Tuning a nanobody against 6-pyruvoyl tetrahydrobiopterin synthase

A glutamate projects from a helix of the target, 6-pyruvoyl tetrahydrobiopterin synthase, and hydrogen-bonds to the backbone of the starting nanobody's CDR2 loop. Nothing here is measured in a lab: structures and outcomes alike are computed.

Target: MTERIGYITRVQSFSACHRLHLTDEENKEVYGKCNNPYGHGHNYKVEVTVRGKIDPVTGMVMNLTDLKRCIEEVIMIPLDHKNLDKDVPYFADVVSTTENLAIYIWDNMAKALPASLLYEIRIHETDKNIVVYRGE

Starting nanobody: EVQLVESGGGVVQPGGSLRLSCAASGFPFSKYMMYWYRQAAGIERELIASILEYGLKLYVDSVKGRFTISRDNSENTMYLQMNSLRAEDTGLYYCAAHDLLVKPDDNDYWGQGTLVTVSS

Backbone model:
Amino acid sequence: MTERIGYITRVQSFSACHRLHLTDEENKEVYGKCNNPYGHGHNYKVEVTVRGKIDPVTGMVMNLTDLKRCIEEVIMIPLDHKNLDKDVPYFADVVSTTENLAIYIWDNMAKALPASLLYEIRIHETDKNIVVYRGE
Amino acid sequence: EVQLVESGGGVVQPGGSLRLSCAASGFPFSKYMMYWYRQAAGIERELIASILEYGLKLYVDSVKGRFTISRDNSENTMYLQMNSLRAEDTGLYYCAAHDLLVKPDDNDYWGQGTLVTVSS
């Protein structure tokens, strides 16, 4: 029998604020207008995609309740309603750009999920600004 | 000083059971994601089970239904109950700890491992 591969995506939103922690001169040179020393808030939308065999008995790539709970514990609880730079020690030494947020989320989701399931983290910083990370 | 100390490994016949323990000290255990890894000879270390801060348990397919991860935050101890053991379960079993909120280098603590041998 031919094995079939499926992709499933769960979408969650969270709110967080951040500021870039470079010196004022470094911040102006690297980030220009986006740097605000008092912080900048976003309503992020995160899409977590897993890829795997569609189990012939259950009909699933992964239990969706487990994926939901994993996203809650790994992404939502640590980040929602947080100041990334003050409340998340990882971002004390890593600049809290949306790209680095995607890497943070990828690394923690990949540690928590069974090997090879995590396919893509897609983050909408705004409706128009989207970052995609696939662990590369 | 962080310590993770595995125990409970040993020699067991196929179909048998073992319970591994991972005693933790030196960090706020209840805030950490905890993991069991397995390393067979000549093979890279593989994640086999996770227990997240709020109790979600995740397993690789090869152990699902046979192994149960659990934690007791009052004793700073994680467990792996291994049932219906098979020869391919033979290997060195490690516990590991990770804090989502702290730098990766500070979060990835490892024990030294406990050996499980499944043979006749």

Numbering runs sequentially along each chain, without an antibody scheme. The glutamate is target E73. Near it, binder L52 and L56 rest against target C70, while CDR3 reaches target P78, P89, Y90 and K111. Every mutation is in the binder, and each candidate is built from and compared with the best design so far.

The way I read the prediction, Y54K/L56N/L101I is a large loss for binding. Beforehand, binder Y54 lies against target E73 and I77, L56 covers target D66, R69 and C70, and L101 meets target P78, V88 and P89. The mutant cannot be placed reliably. Losing nonpolar surface in CDR2 is a plausible cause, but the mutations cannot be separated.

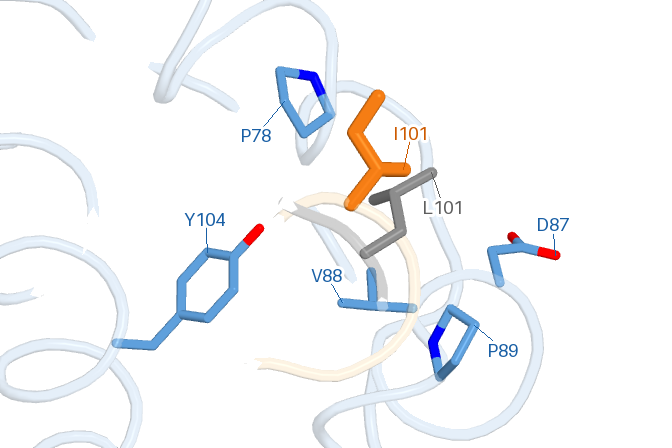
L101I, laid onto the earlier pose, with the old side chain gray, the new one orange and target residues including P78, V88 and P89 blue. The close-ups each come from a single predicted structure, whose polar contacts are dashed; the text follows the consensus of the predictions, so the two can differ.

Following S50F/L52R, the nanobody is expected to bind far less tightly. In CDR2, S50 originally hydrogen-bonds to the backbone of target A112, and L52 nestles among target C70, E73 and A112. No dependable pose emerges, perhaps because this space cannot take the added bulk and charge.

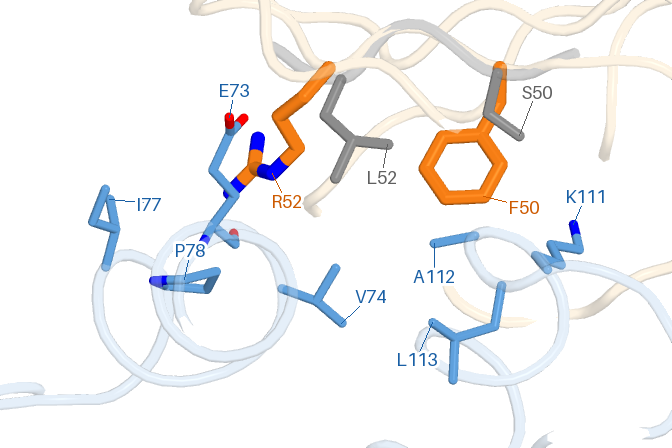
S50F/L52R, laid onto the earlier pose, near target E73, V74 and A112.

For M33F/D99N, the predicted binding verdict is favorable, and both mutations are kept. In CDR1, M33 touches target A112, whereas F33 meets target V74, a natural hydrophobic partner for a ring. CDR3 position 99 has no lasting contact before or after. Binder L101 gains packing against target Y90 and D107, while binder S50, H98 and L100 lose hydrogen bonds. Either mutation could drive the gain.

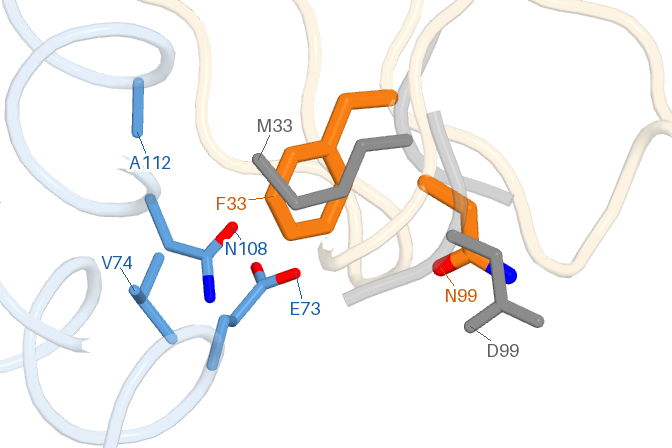
M33F/D99N with target E73, V74, N108 and A112.

Modelled with the target, F33D/Y35Q/E53H is seemingly a much weaker binder. It removes the CDR1 rings lying on target V74 and K111, and alters a CDR2 residue whose backbone bonds to target E73. Its pose is uncertain, but aspartate probably suits neither the nonpolar valine nor the nearby glutamate.

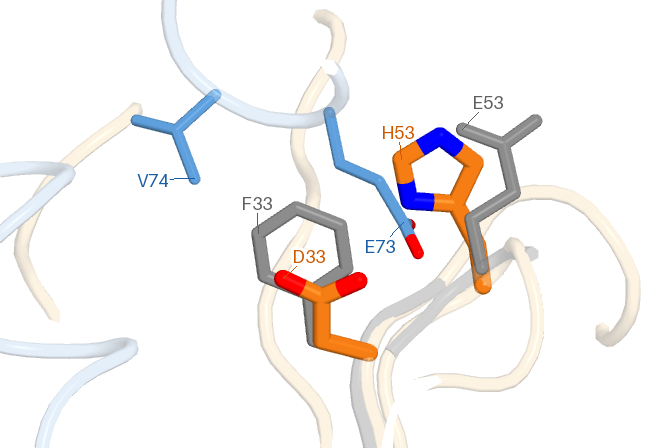
F33D and E53H, laid onto the earlier pose, beside target E73 and V74.

I read F33K/Y59F as a large predicted loss for binding. Binder Y59 only grazes target P114, so suspicion falls on replacing the ring against target V74 with lysine. There is no trustworthy pose to confirm this, though both charges at binder position 33 now accompany steep declines.

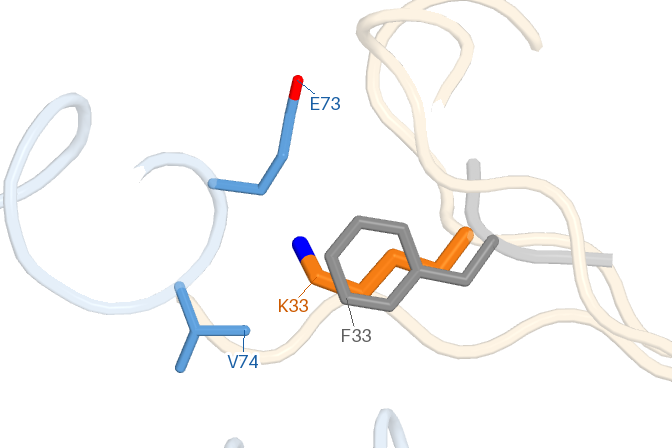
F33K beside target E73 and V74.

With E53A/Y54R, the nanobody is expected to bind more tightly, and the pair is carried forward. Both positions keep their backbone hydrogen bonds to target E73, and R54 lies along target E73 and I77 as the tyrosine does. The contacts therefore do not explain the gain. A more positive CDR2 may simply suit this acidic spot.

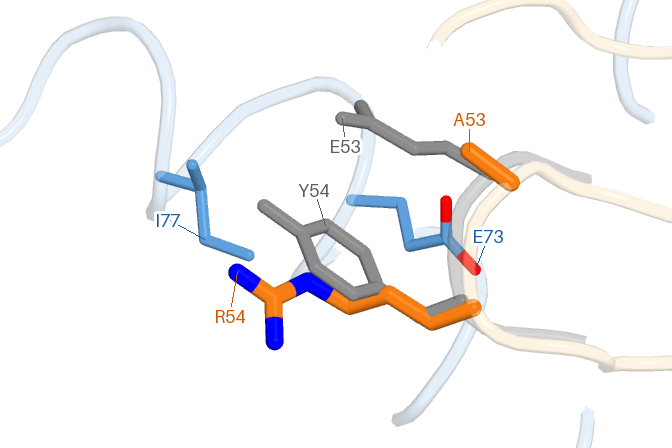
E53A/Y54R with target E73 and I77.

Looking at L100G/P104G, the computed binding verdict is unfavorable. In CDR3, L100 rests on target V74, P78 and N108, and P104 on target Y90 and V94. Afterward, G100 merely brushes the target and G104 makes a backbone hydrogen bond to target D107. Glycine removes packing surface and loosens loops, which probably outweighs the new contacts.

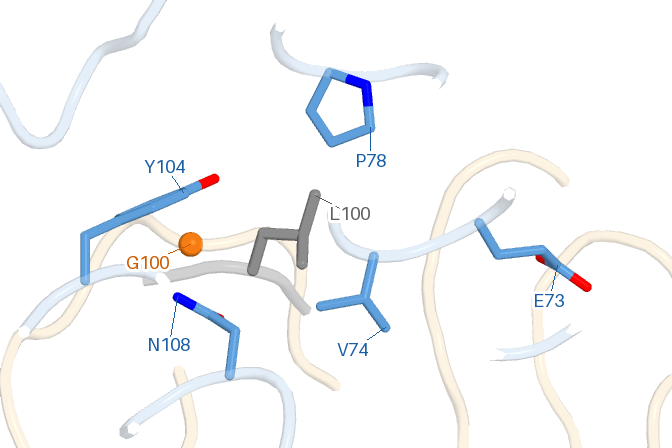
L100G with target V74, P78, Y104 and N108.

The modelled K57R/L58F/L101M variant appears to be a stronger binder and becomes the best design so far. In CDR2, position 57 still makes no stable contact, while F58 keeps target P114 and trades target D66 for M62 and A112, a more hydrophobic setting. Binder L101 packs against target Y90 and D107; M101 instead settles on target P78, V88 and P89 and bonds backbone to backbone with Y90. Either improved fit could account for the gain.

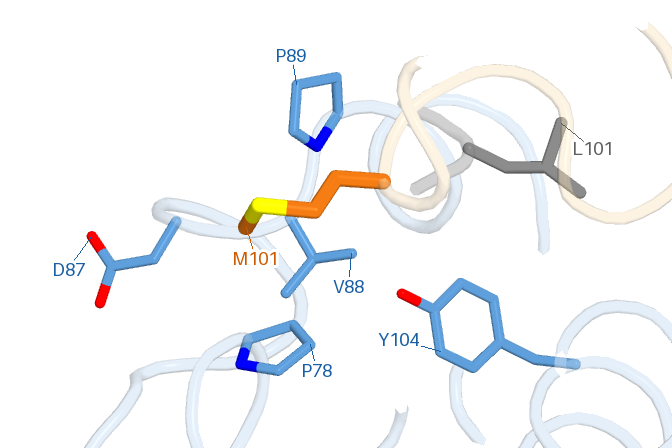
L101M, with the old binder laid onto the new pose, near target P78, V88 and P89.

As I see the prediction, L52H/R54S is a loss for binding. Binder H52 adds hydrogen bonds to target E73 and the A112 backbone but gives up leucine's contact with target C70. Binder S54 adds a bond to target E73 but leaves I77, and binder A53 loses its backbone bond. Extra hydrogen bonds apparently do not repay the lost packing.

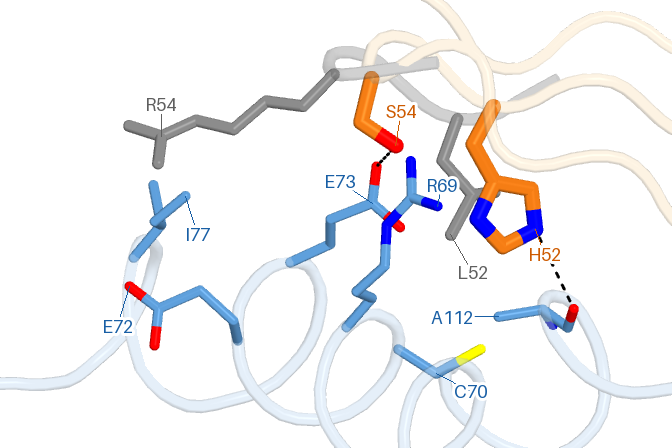
L52H/R54S with target C70, E73, I77 and A112.

Following L52V/L56N/V102Y, binding is predicted to be far weaker. The mutations replace both CDR2 leucines covering target C70 and enlarge the CDR3 valine touching target P89. Without a reliable pose, I can only suspect that smaller or more polar side chains cover that helix poorly.

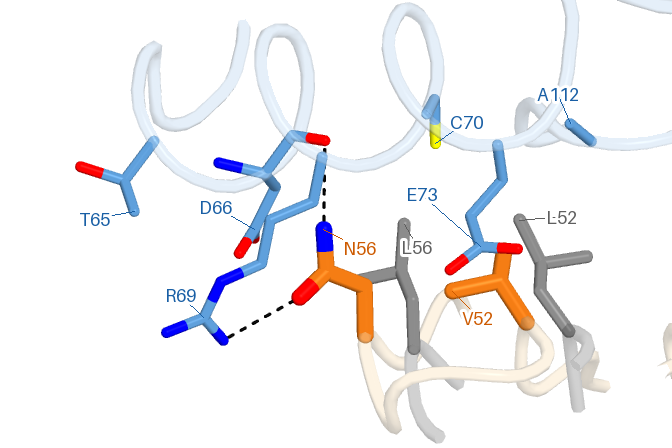
L52V and L56N with target D66, R69, C70 and E73.

For Y35T/L52I, the predicted binding verdict is strongly unfavorable. Binder T35 scarcely reaches target K111, where tyrosine offers a broad face to the long lysine chain. Binder I52 keeps target E73 but loses C70 and A112. Isoleucine matches leucine in size but branches closer to the backbone, so shape may matter here, although Y35T could also explain the drop.

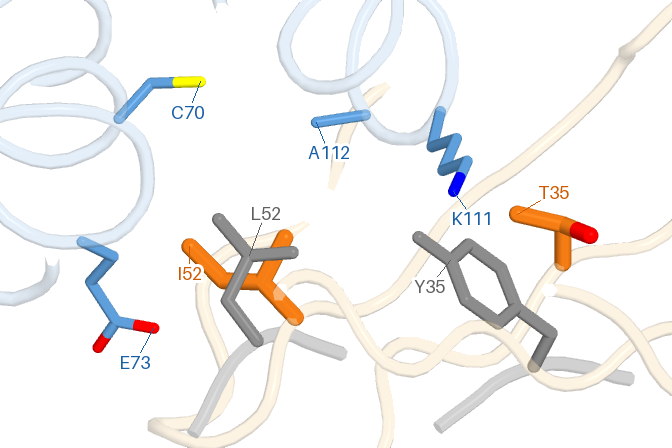
Y35T/L52I with target C70, E73, K111 and A112.

In the modelled complex, L56A/F58L looks like a weaker binder. Binder A56 keeps target R69 and gains a backbone bond to E73, but no longer reaches D66 or C70. Binder L58 picks up those target residues while abandoning the ring's contacts with target M62 and P114. The smaller pair seemingly cannot cover both patches.

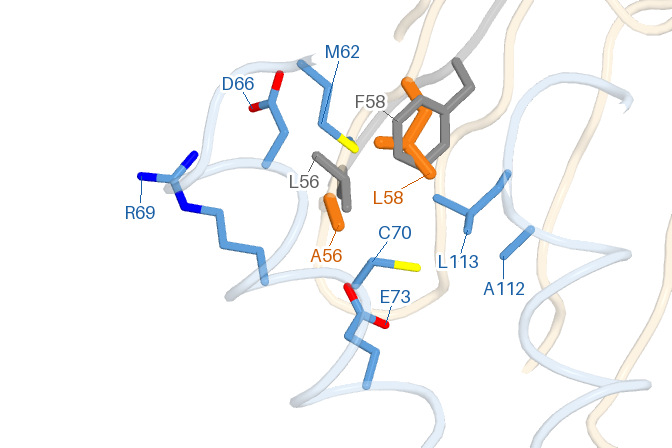
L56A/F58L with target M62, D66, R69 and C70.

To my eye, Y35D/F58Y is a large computed loss for binding. The mutant has no convincing pose. Aspartate could in principle pair with target K111, but it sacrifices the ring packed there, while Y58 brings a hydroxyl toward nonpolar target M62, A112 and P114. Either may be costly.

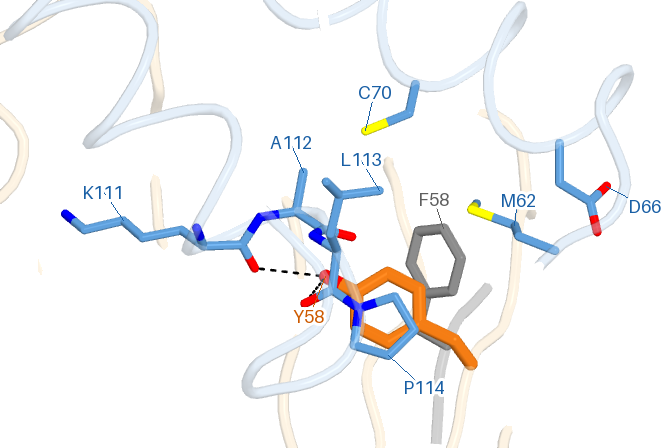
F58Y with target M62, D66, A112 and P114.

After F58L/L100K, the nanobody is expected to hold the target much less tightly. Binder L58 meets target D66 and L113 in place of M62, A112 and P114. Binder K100 retains target P78 and the backbone bond to Y104, but loses leucine's packing and backbone bond with target N108. Weakening CDR2 and CDR3 together may explain the size of the drop.

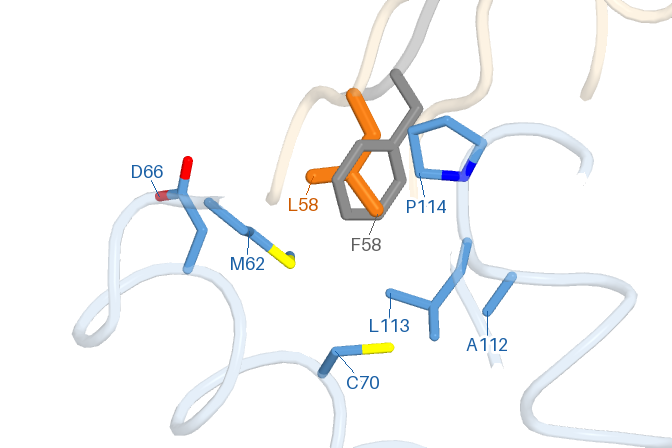
F58L with target M62, D66, L113 and P114.

Looking at R54Y/F58L, the computed binding verdict is strongly unfavorable. Both mutations restore starting residues. Binder Y54 keeps arginine's contacts with target E73 and I77, while L58 keeps target P114 but swaps M62 and A112 for D66. These modest shifts hardly explain so large a fall, and the lost positive charge may contribute.

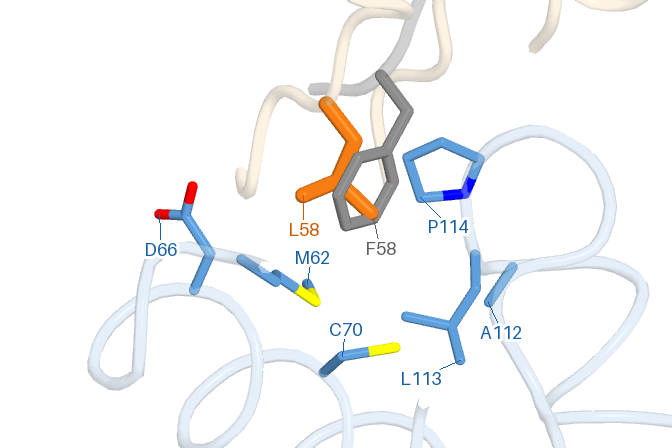
F58L with target M62, D66, A112 and P114.

The F58W/H98Q variant, modelled in complex, is seemingly a weaker binder. Binder W58 keeps target M62 and P114, adds D66 and C70, and hydrogen-bonds to the A112 backbone. In CDR3, Q98 touches target K111 as histidine does. Binder F33, however, leaves target V74, hinting that a larger ring can disturb the fit elsewhere.

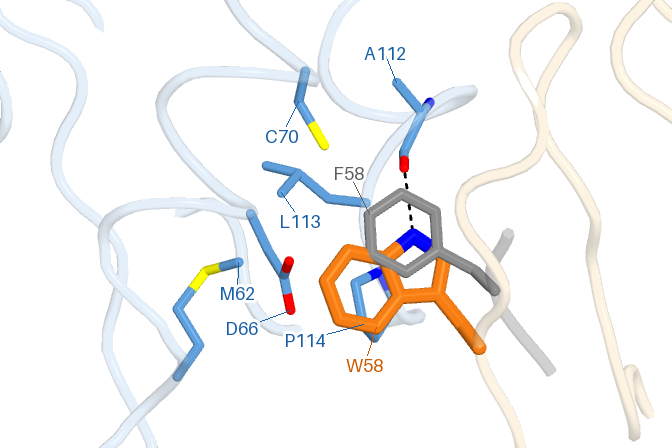
F58W with target M62, D66, C70, A112 and P114.

The best design overall carries M33F/E53A/Y54R/K57R/L58F/D99N/L101M. It is predicted to bind far better than the start, with a confidently modelled interface.

Final nanobody: EVQLVESGGGVVQPGGSLRLSCAASGFPFSKYFMYWYRQAAGIERELIASILARGLRFYVDSVKGRFTISRDNSENTMYLQMNSLRAEDTGLYYCAAHNLMVKPDDNDYWGQGTLVTVSS

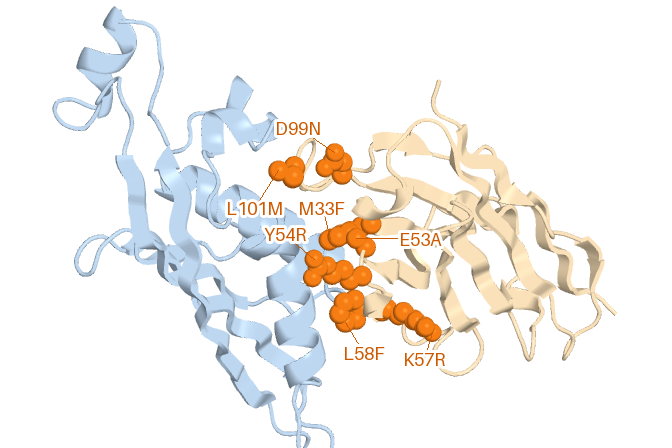
The whole final complex, with the target pale blue, the binder pale orange and side chains that differ from the start as orange spheres.

The predictions favor a binder that holds target E73 with the backbone of CDR2 positions 53 and 54, preferably alanine and arginine, and surrounds it with fitted nonpolar side chains. That means leucines at binder 52 and 56 over target C70, phenylalanine at 33 against target V74, tyrosine at 35 along target K111, and phenylalanine at 58 against target M62, A112 and P114. In CDR3, they favor L100, M101 and P104 across the target surface around P78, P89 and Y90.

They disfavor charge at binder position 33, losing the ring at 35, replacing the leucines at 52 and 56, changing F58 to a smaller, larger or more polar residue, and glycine or lysine at 100. Because the mutations come in groups, each preference is an inference, but preserving nonpolar packing generally fares better in these predictions than trading it for hydrogen bonds.